# Nanobody design against a bacterial transcriptional repressor

The target is a bacterial transcriptional repressor, possibly a single domain of the full protein.

Target sequence: MAERLTNQKQFILDYLQDTTTHPTAEEIYLNVKKYLPRISLGTIYRNLENFVATEKILEINGATKRFDGDMSDHQHFICNSCGKVYDIFCKIPQIKNFQSHIHKIGKIEKYQILFYGTCKECK

The site is a largely helical surface near the N-terminus that mixes aromatic, acidic and other polar side chains. The binder is a nanobody, numbered sequentially along its chain rather than by an antibody scheme.

Starting design: QVQLQESGGGLEQAGDSLRLSCAASGLTSSDNVMGWFRQAPGKEREFVAYIFRRSGSTYYTNSVKGRFTISRDNAKNTVYLQMNSLKPEDTAVYYCAREGEYTSDNSGIAIIYWGQGTQVTVSS

In silico complex, binder last:
Amino acid sequence: MAERLTNQKQFILDYLQDTTTHPTAEEIYLNVKKYLPRISLGTIYRNLENFVATEKILEINGATKRFDGDMSDHQHFICNSCGKVYDIFCKIPQIKNFQSHIHKIGKIEKYQILFYGTCKECK
Amino acid sequence: QVQLQESGGGLEQAGDSLRLSCAASGLTSSDNVMGWFRQAPGKEREFVAYIFRRSGSTYYTNSVKGRFTISRDNAKNTVYLQMNSLKPEDTAVYYCAREGEYTSDNSGIAIIYWGQGTQVTVSS
């Protein structure tokens, strides 16, 4: 049996960090299986849970869970019609104003904004 | 359309070295990962080596680890496979591969584009 599988976890993470799509767990499985043919869907789920918990990837909760290996500060637009996820690379300049509104609750350490709508390709 | 042009195959003796090249062209993003697969007579196509764009991490099937080295030239969209200490069991058709555009159905499953293959034959 080939020893390429001994670094299975890192291969999955490298794949997620290199793709520009926002794949589901099944899509990740099907793409990774091309290179690691004996990998199981269960192994994919276990690694995805670990990567999200350790903040190595983002979980995007649309109609179906999708994953994003780009941890840079960005937000997402989710099309209600086709389900496609689009990256939004702009900063939210008013986050300090939001902090002042919730200061009695706590300090904001991170945030994620999900926009929902109909993309132009779906008209 | 994506085009993969492989070169460098040939007939070698055991212990020799050989360098394969694969240049990619087309309308796909140069961000996609590229790699090498091979198919020996009577066997299924198998993974040989892969290199990731972002991390630069390289991955090898166990039988070639320490002997083969994958590298890339991002400016030329070209991948290389340096094959040292060749063995008769390395005899195969070697295929360059890259992930391409996803289908219009938004499946998130990448199409793999294959080169035409280049024959490497290693005699004992």
């Amino acid at each position: 049996m080939a020893e390429r599988l001994t670094n299975q976890k890192q291969f999955i993470l490298d794949y997620l960090q290199d793709t520009t799509t926002h794949p589901t767990a099944e899509e990740i499985y099907l793409n990774v299986k091309k290179y690691l043919p004996r990998i199981s869907l269960g192994t994919i789920y276990r690694n995805l849970e670990n990567f999200v918990a350790t903040e190595k990837i983002l979980e995007i909760n649309g109609a179906t869970k999708r994953f994003d290996g780009d941890m840079s500060d960005h937000q997402h637009f989710i099309c209600n019609s086709c389900g496609k996820v689009y990256d939004i690379f702009c900063k939210i300049p008013q986050i300090k104003n939001f902090q002042s509104h919730i200061h009695k609750i706590g300090k904001i350490e991170k945030y994620q904004i999900l926009f929902y709508g109909t993309c132009k390709e779906c008209k | 359309q994506v085009q993969l042009q492989e070169s460098g195959g040939g007939l070698e003796q055991a212990g020799d070295s050989l360098r394969l090249s694969c240049a990619a062209s087309g309308l796909t993003s140069s961000d996609n990962v590229m790699g090498w697969f091979r198919q020996a007579p009577g066997k299924e196509r198998e993974f040989v080596a892969y290199i990731f764009r972002r991390s630069g991490s390289t991955y090898y099937t166990n039988s070639v680890k320490g002997r083969f080295t994958i590298s890339r030239d991002n400016a030329k969209n070209t991948v290389y496979l340096q094959m040292n200490s060749l063995k008769p069991e390395d005899t195969a058709v070697y295929y360059c591969a890259r992930e391409g555009e996803y289908t219009s159905d938004n499946s998130g499953i990448a199409i793999i584009y294959w080169g035409q293959g280049t024959q490497v034959t290693v005699s004992s």

All structures were predicted, and effects on binding were computed from them rather than measured. Each step was made on the parent, the best design up to that point, and substitutions always refer to the binder.

## 1. F52I/N106L

The F52I/N106L variant's predicted interaction with the target suffered badly. In CDR2, F52 had rested against target F11, D14, Y15 and D18, while N106 in CDR3 had touched target K84. No reliable complex emerged. Isoleucine may cover that patch less well than a flat ring, though either substitution could have been responsible.

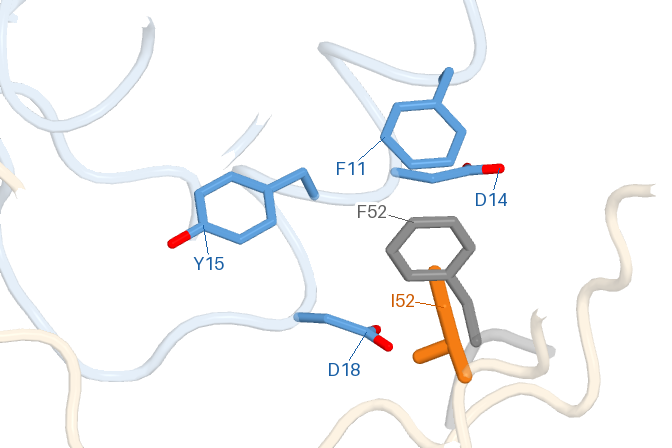
F52I, laid onto the parent's pose, beside target F11, D14, Y15 and D18, with the old side chain gray, the new one orange and target residues blue. Here and below, any dashes link polar atoms that lie close in one sampled model; the text goes by what most predictions agree on, which may be fewer bonds.

## 2. Y59F/E99D

Y59F/E99D was compared with the parent, and its predicted binding was judged far worse. Y59 in CDR2 had packed against target F11 and D14 and hydrogen-bonded to D14; E99 in CDR3 had hydrogen-bonded to target Y35. The substitutions removed a hydroxyl and shortened an acid, but with no dependable pose, the cause stayed unclear.

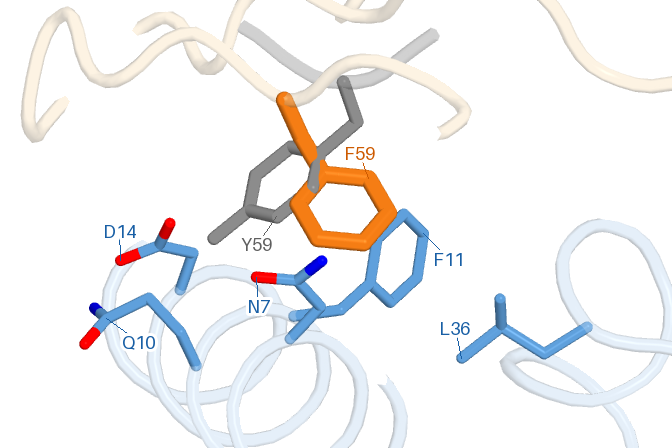
Y59F near target N7, Q10, F11 and D14.

## 3. R54S/S57R

R54S/S57R was expected to bind much more weakly than the parent, and could not be placed convincingly. In CDR2, R54 had hydrogen-bonded to the backbone of target Q17 and lain against D18, while S57 had hydrogen-bonded to target D14. The swap preserved charge, suggesting that side-chain reach and placement mattered beside these acids.

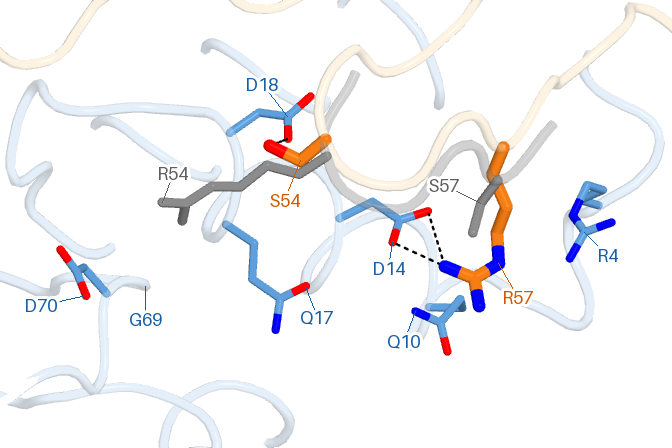
R54S/S57R near target D14, Q17 and D18.

## 4. F52W/I109L

With F52W/I109L, the modelled interaction deteriorated sharply and the pose became uncertain. Tryptophan enlarged the ring facing target F11 and Y15, and leucine moved the branch point of a CDR3 side chain that had met target L30. Both kept their hydrophobic character, so shape may have been the problem.

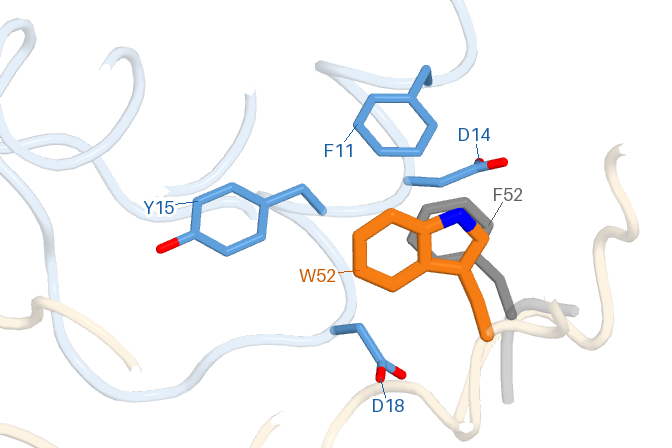
F52W beside target F11, D14, Y15 and D18.

## 5. V33F/Y59N/I112T

V33F/Y59N/I112T was judged better than the parent in predicted binding, and replaced it. The pose shifted. In CDR1, V33 had touched target D18, whereas F33 packed against target F11 and Y35, plausibly better partners for a nonpolar group. At the end of CDR3, T112 kept isoleucine's contact with target K34 and added hydrogen bonds to K34 and Y35.

N59 only grazed target Q10 and D14, but binder Y50 now hydrogen-bonded to D14, and binder E44 formed a salt bridge with target R38. Binder F52 lost contact with target F11. No single substitution could be credited.

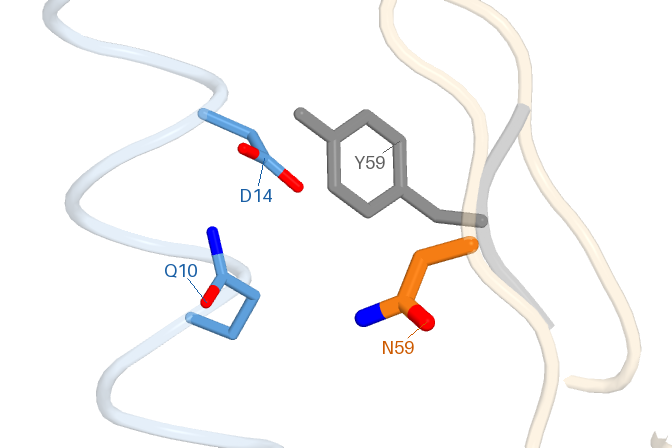
Y59N near target Q10 and D14, with the old binder laid onto the new pose.

## 6. E99G/A110P

E99G/A110P was expected to bind more strongly, and became the parent. E99 had by then held a salt bridge to target K34 and a hydrogen bond to Y35; glycine hardly reached either. Also in CDR3, P110 traded alanine's backbone hydrogen bonds to target N31 and K34 for packing against K34.

The pose moved again, restoring binder F52's contact with target F11 and losing the salt bridge to target R38. Glycine's freedom and proline's rigidity may together have reseated the loop, outweighing the lost bonds.

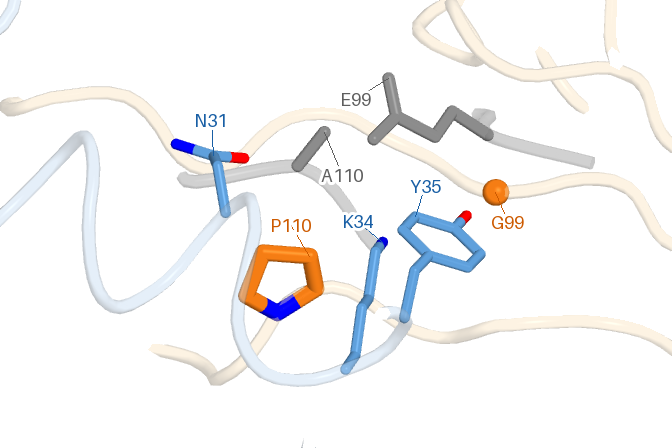
E99G/A110P near target N31, K34 and Y35.

## 7. E101V/P110N

The E101V/P110N variant's computed interaction suffered heavily, leaving no credible pose. E101 in CDR3 had hydrogen-bonded to target Y15, T19 and T21, three hydroxyl-bearing residues well suited to a carboxylate. Valine could not make such side-chain bonds, and asparagine removed the proline ring lying against target K34.

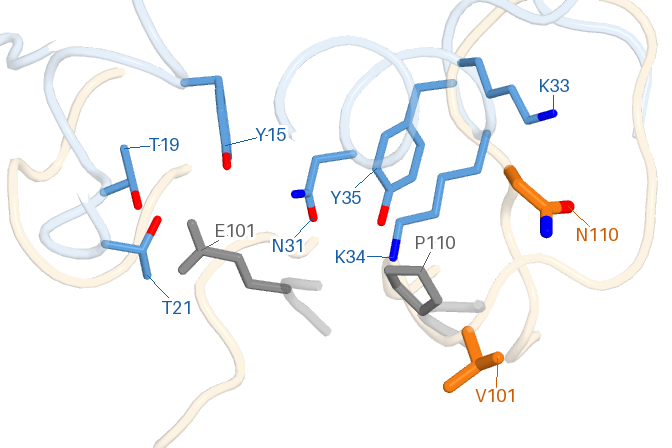
E101V/P110N, laid onto the parent's pose, near target Y15, T19, T21 and K34.

## 8. N59Y/Y102D/T112I

N59Y/Y102D/T112I was judged far worse in predicted binding, without a trustworthy complex. Two substitutions restored starting residues at positions now only brushing the target. The third replaced Y102 in CDR3, which had packed against target E27 and L30. Aspartate would offer less surface and might repel E27, although the reversions could also have clashed with the shifted pose.

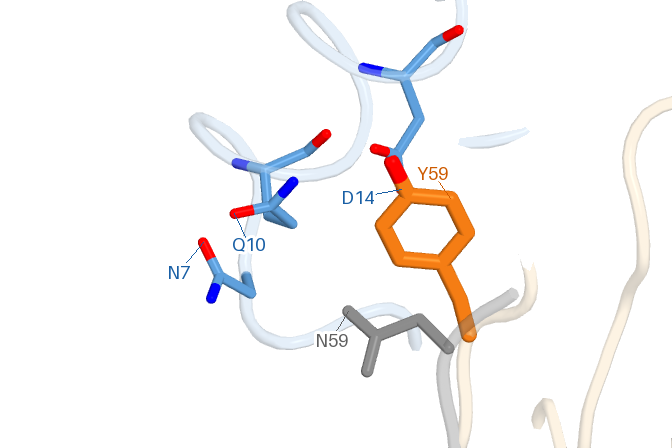
N59Y, laid onto the parent's pose, near target N7, Q10 and D14.

## 9. Y50P/S104T

Y50P/S104T was expected to bind more weakly than the parent. Y50 in CDR2 had packed against target F11 and D14 and hydrogen-bonded to D14; proline retained only a faint contact with D14. In CDR3, T104 gained packing and hydrogen bonds with target E27, which serine had scarcely touched. Losing the tyrosine, perhaps with backbone strain from proline, probably outweighed that gain.

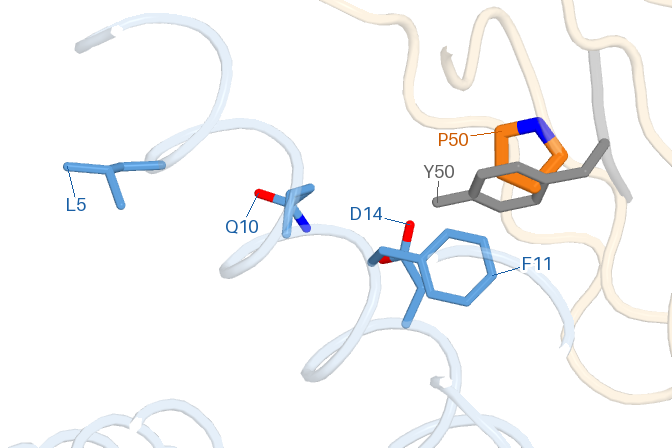
Y50P near target L5, Q10, F11 and D14.

## 10. N32D/G100L/T103D

Under N32D/G100L/T103D, the predicted interaction worsened greatly and no clear pose remained. N32 in CDR1 had sat close to target Y15 and D18, where another acid might be repelled. In CDR3, G100 had hydrogen-bonded through its backbone to target K34, and T103 had touched target T21. Added bulk or charge could have unsettled that stretch.

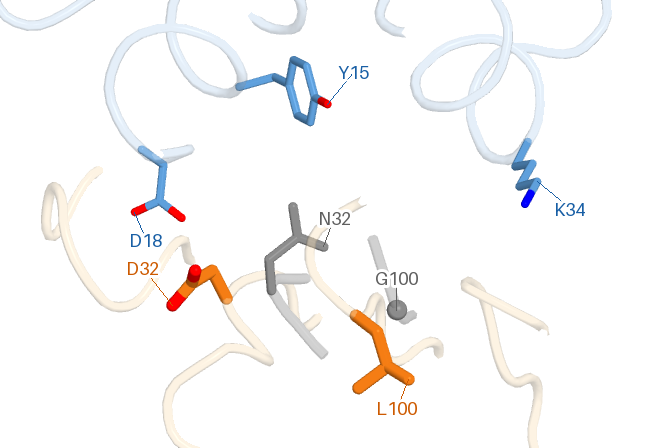
G100L and N32D near target Y15, D18 and K34.

## 11. F33T/G100N

F33T/G100N was judged far poorer than the parent in modelled binding, and could not be positioned reliably. Threonine removed the ring lying against target F11 and Y35. Asparagine, like leucine before it, added a side chain at binder position 100, where the backbone bond to target K34 may have depended on glycine's small size or flexibility.

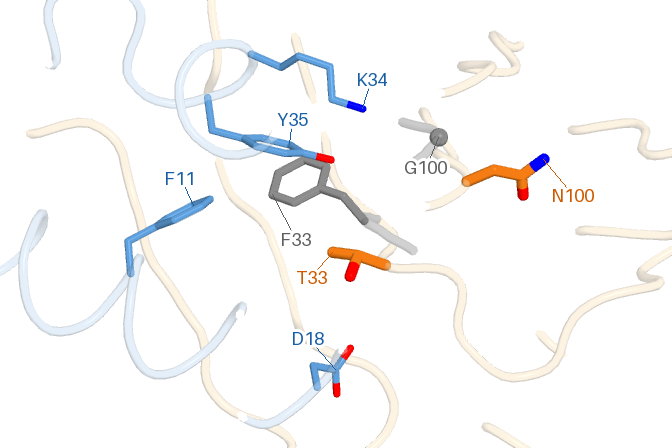
F33T/G100N near target F11, D18, K34 and Y35.

## 12. F52V/R53N/E101L

F52V/R53N/E101L was expected to bind far more weakly, with no settled pose. R53 in CDR2 had only skimmed target D18, so the other substitutions seemed likelier causes. Valine shrank the surface offered to target F11 and Y15, and leucine removed the carboxylate serving target Y15, T19 and T21.

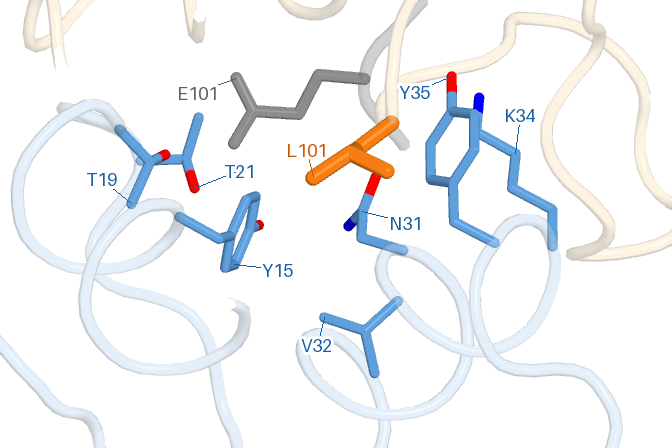
E101L, laid onto the parent's pose, near target Y15, T19 and T21.

## 13. D105S/I111E

With D105S/I111E, both in CDR3, the predicted interaction benefited, and the variant became the parent. S105 gave up aspartate's salt bridge to target K84 and made no lasting contact. E111, like isoleucine, remained at the fringe of target K34. These contacts did not explain the gain.

Nearby, binder E101 added packing against target T21, I109 reached target K34, and P110 exchanged packing for a backbone hydrogen bond to K34, hinting at an indirect adjustment of the loop.

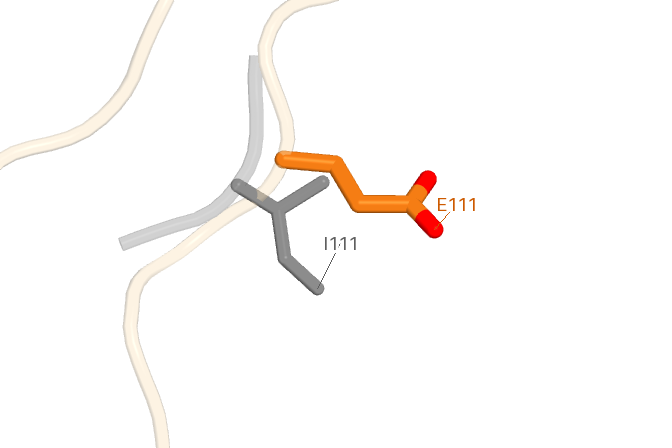
I111E, with no target residue close enough to be drawn.

## 14. F33E/F52W

F33E/F52W was judged far worse in computed binding, and yielded no believable complex. Both phenylalanines had packed against target F11. Glutamate would put a charge against that ring and target Y35, while tryptophan might crowd the neighbouring patch around target Y15.

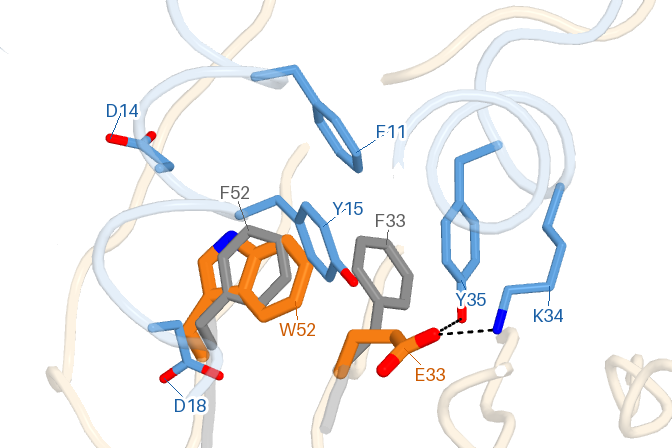
F52W and F33E near target F11, D14, Y15, D18 and Y35.

## 15. F52V/S104G

F52V/S104G was expected to bind much less well than the parent, and its placement was unresolved. Valine again removed the ring facing target F11 and Y15. Glycine removed the hydroxyl of S104, which in this parent had hydrogen-bonded to target E27 through both side chain and backbone. Either loss could have mattered.

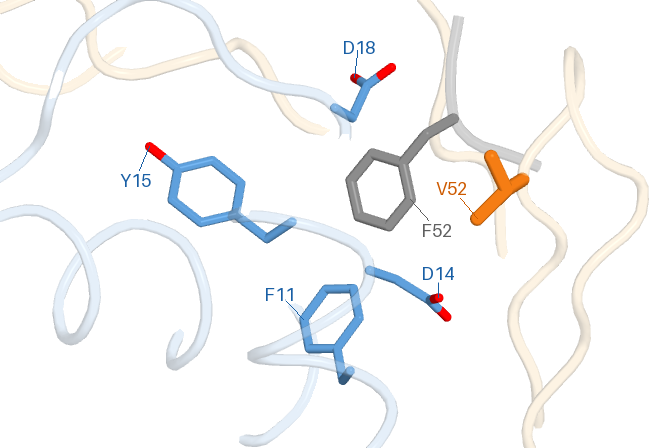
F52V beside target F11, D14, Y15 and D18.

## The resulting design

The best design came from step 13 and carried V33F/Y59N/E99G/D105S/A110P/I111E/I112T. Its predicted binding was far better than the starting design's, though confidence in the modelled interface was only moderate.

Final sequence: QVQLQESGGGLEQAGDSLRLSCAASGLTSSDNFMGWFRQAPGKEREFVAYIFRRSGSTNYTNSVKGRFTISRDNAKNTVYLQMNSLKPEDTAVYYCARGGEYTSSNSGIPETYWGQGTQVTVSS

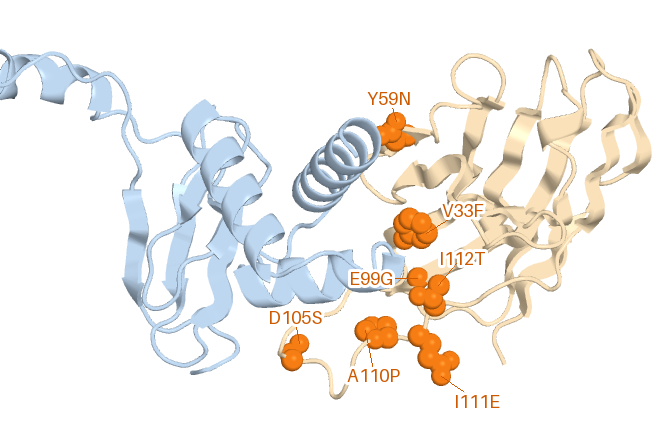
The whole final complex, with the target pale blue, the binder pale orange and side chains that differ from the start as orange spheres.

## What the target wants

The predictions favored aromatic binder residues F33, Y50 and F52 around target F11, extending to Y15 and Y35. Every variant that replaced F52 fared far worse, although each also carried another substitution. Target D14 and D18 were met by hydrogen-bond donors at binder Y50, R54 and S55.

In CDR3, the models favored an acid at 101 for target Y15, T19 and T21, an aromatic at 102 against target E27 and L30, and a small hydroxyl at 104 for E27. Target K34 was held by binder I109 and the backbones of G100 and P110, while salt bridges to target K34, R38 and K84 appeared dispensable.

The predictions argued against resizing binder F52, removing the rings at 33, 50 or 102, adding a side chain at 100, or making 101 hydrophobic. Because substitutions were always combined, each of these preferences remains an inference.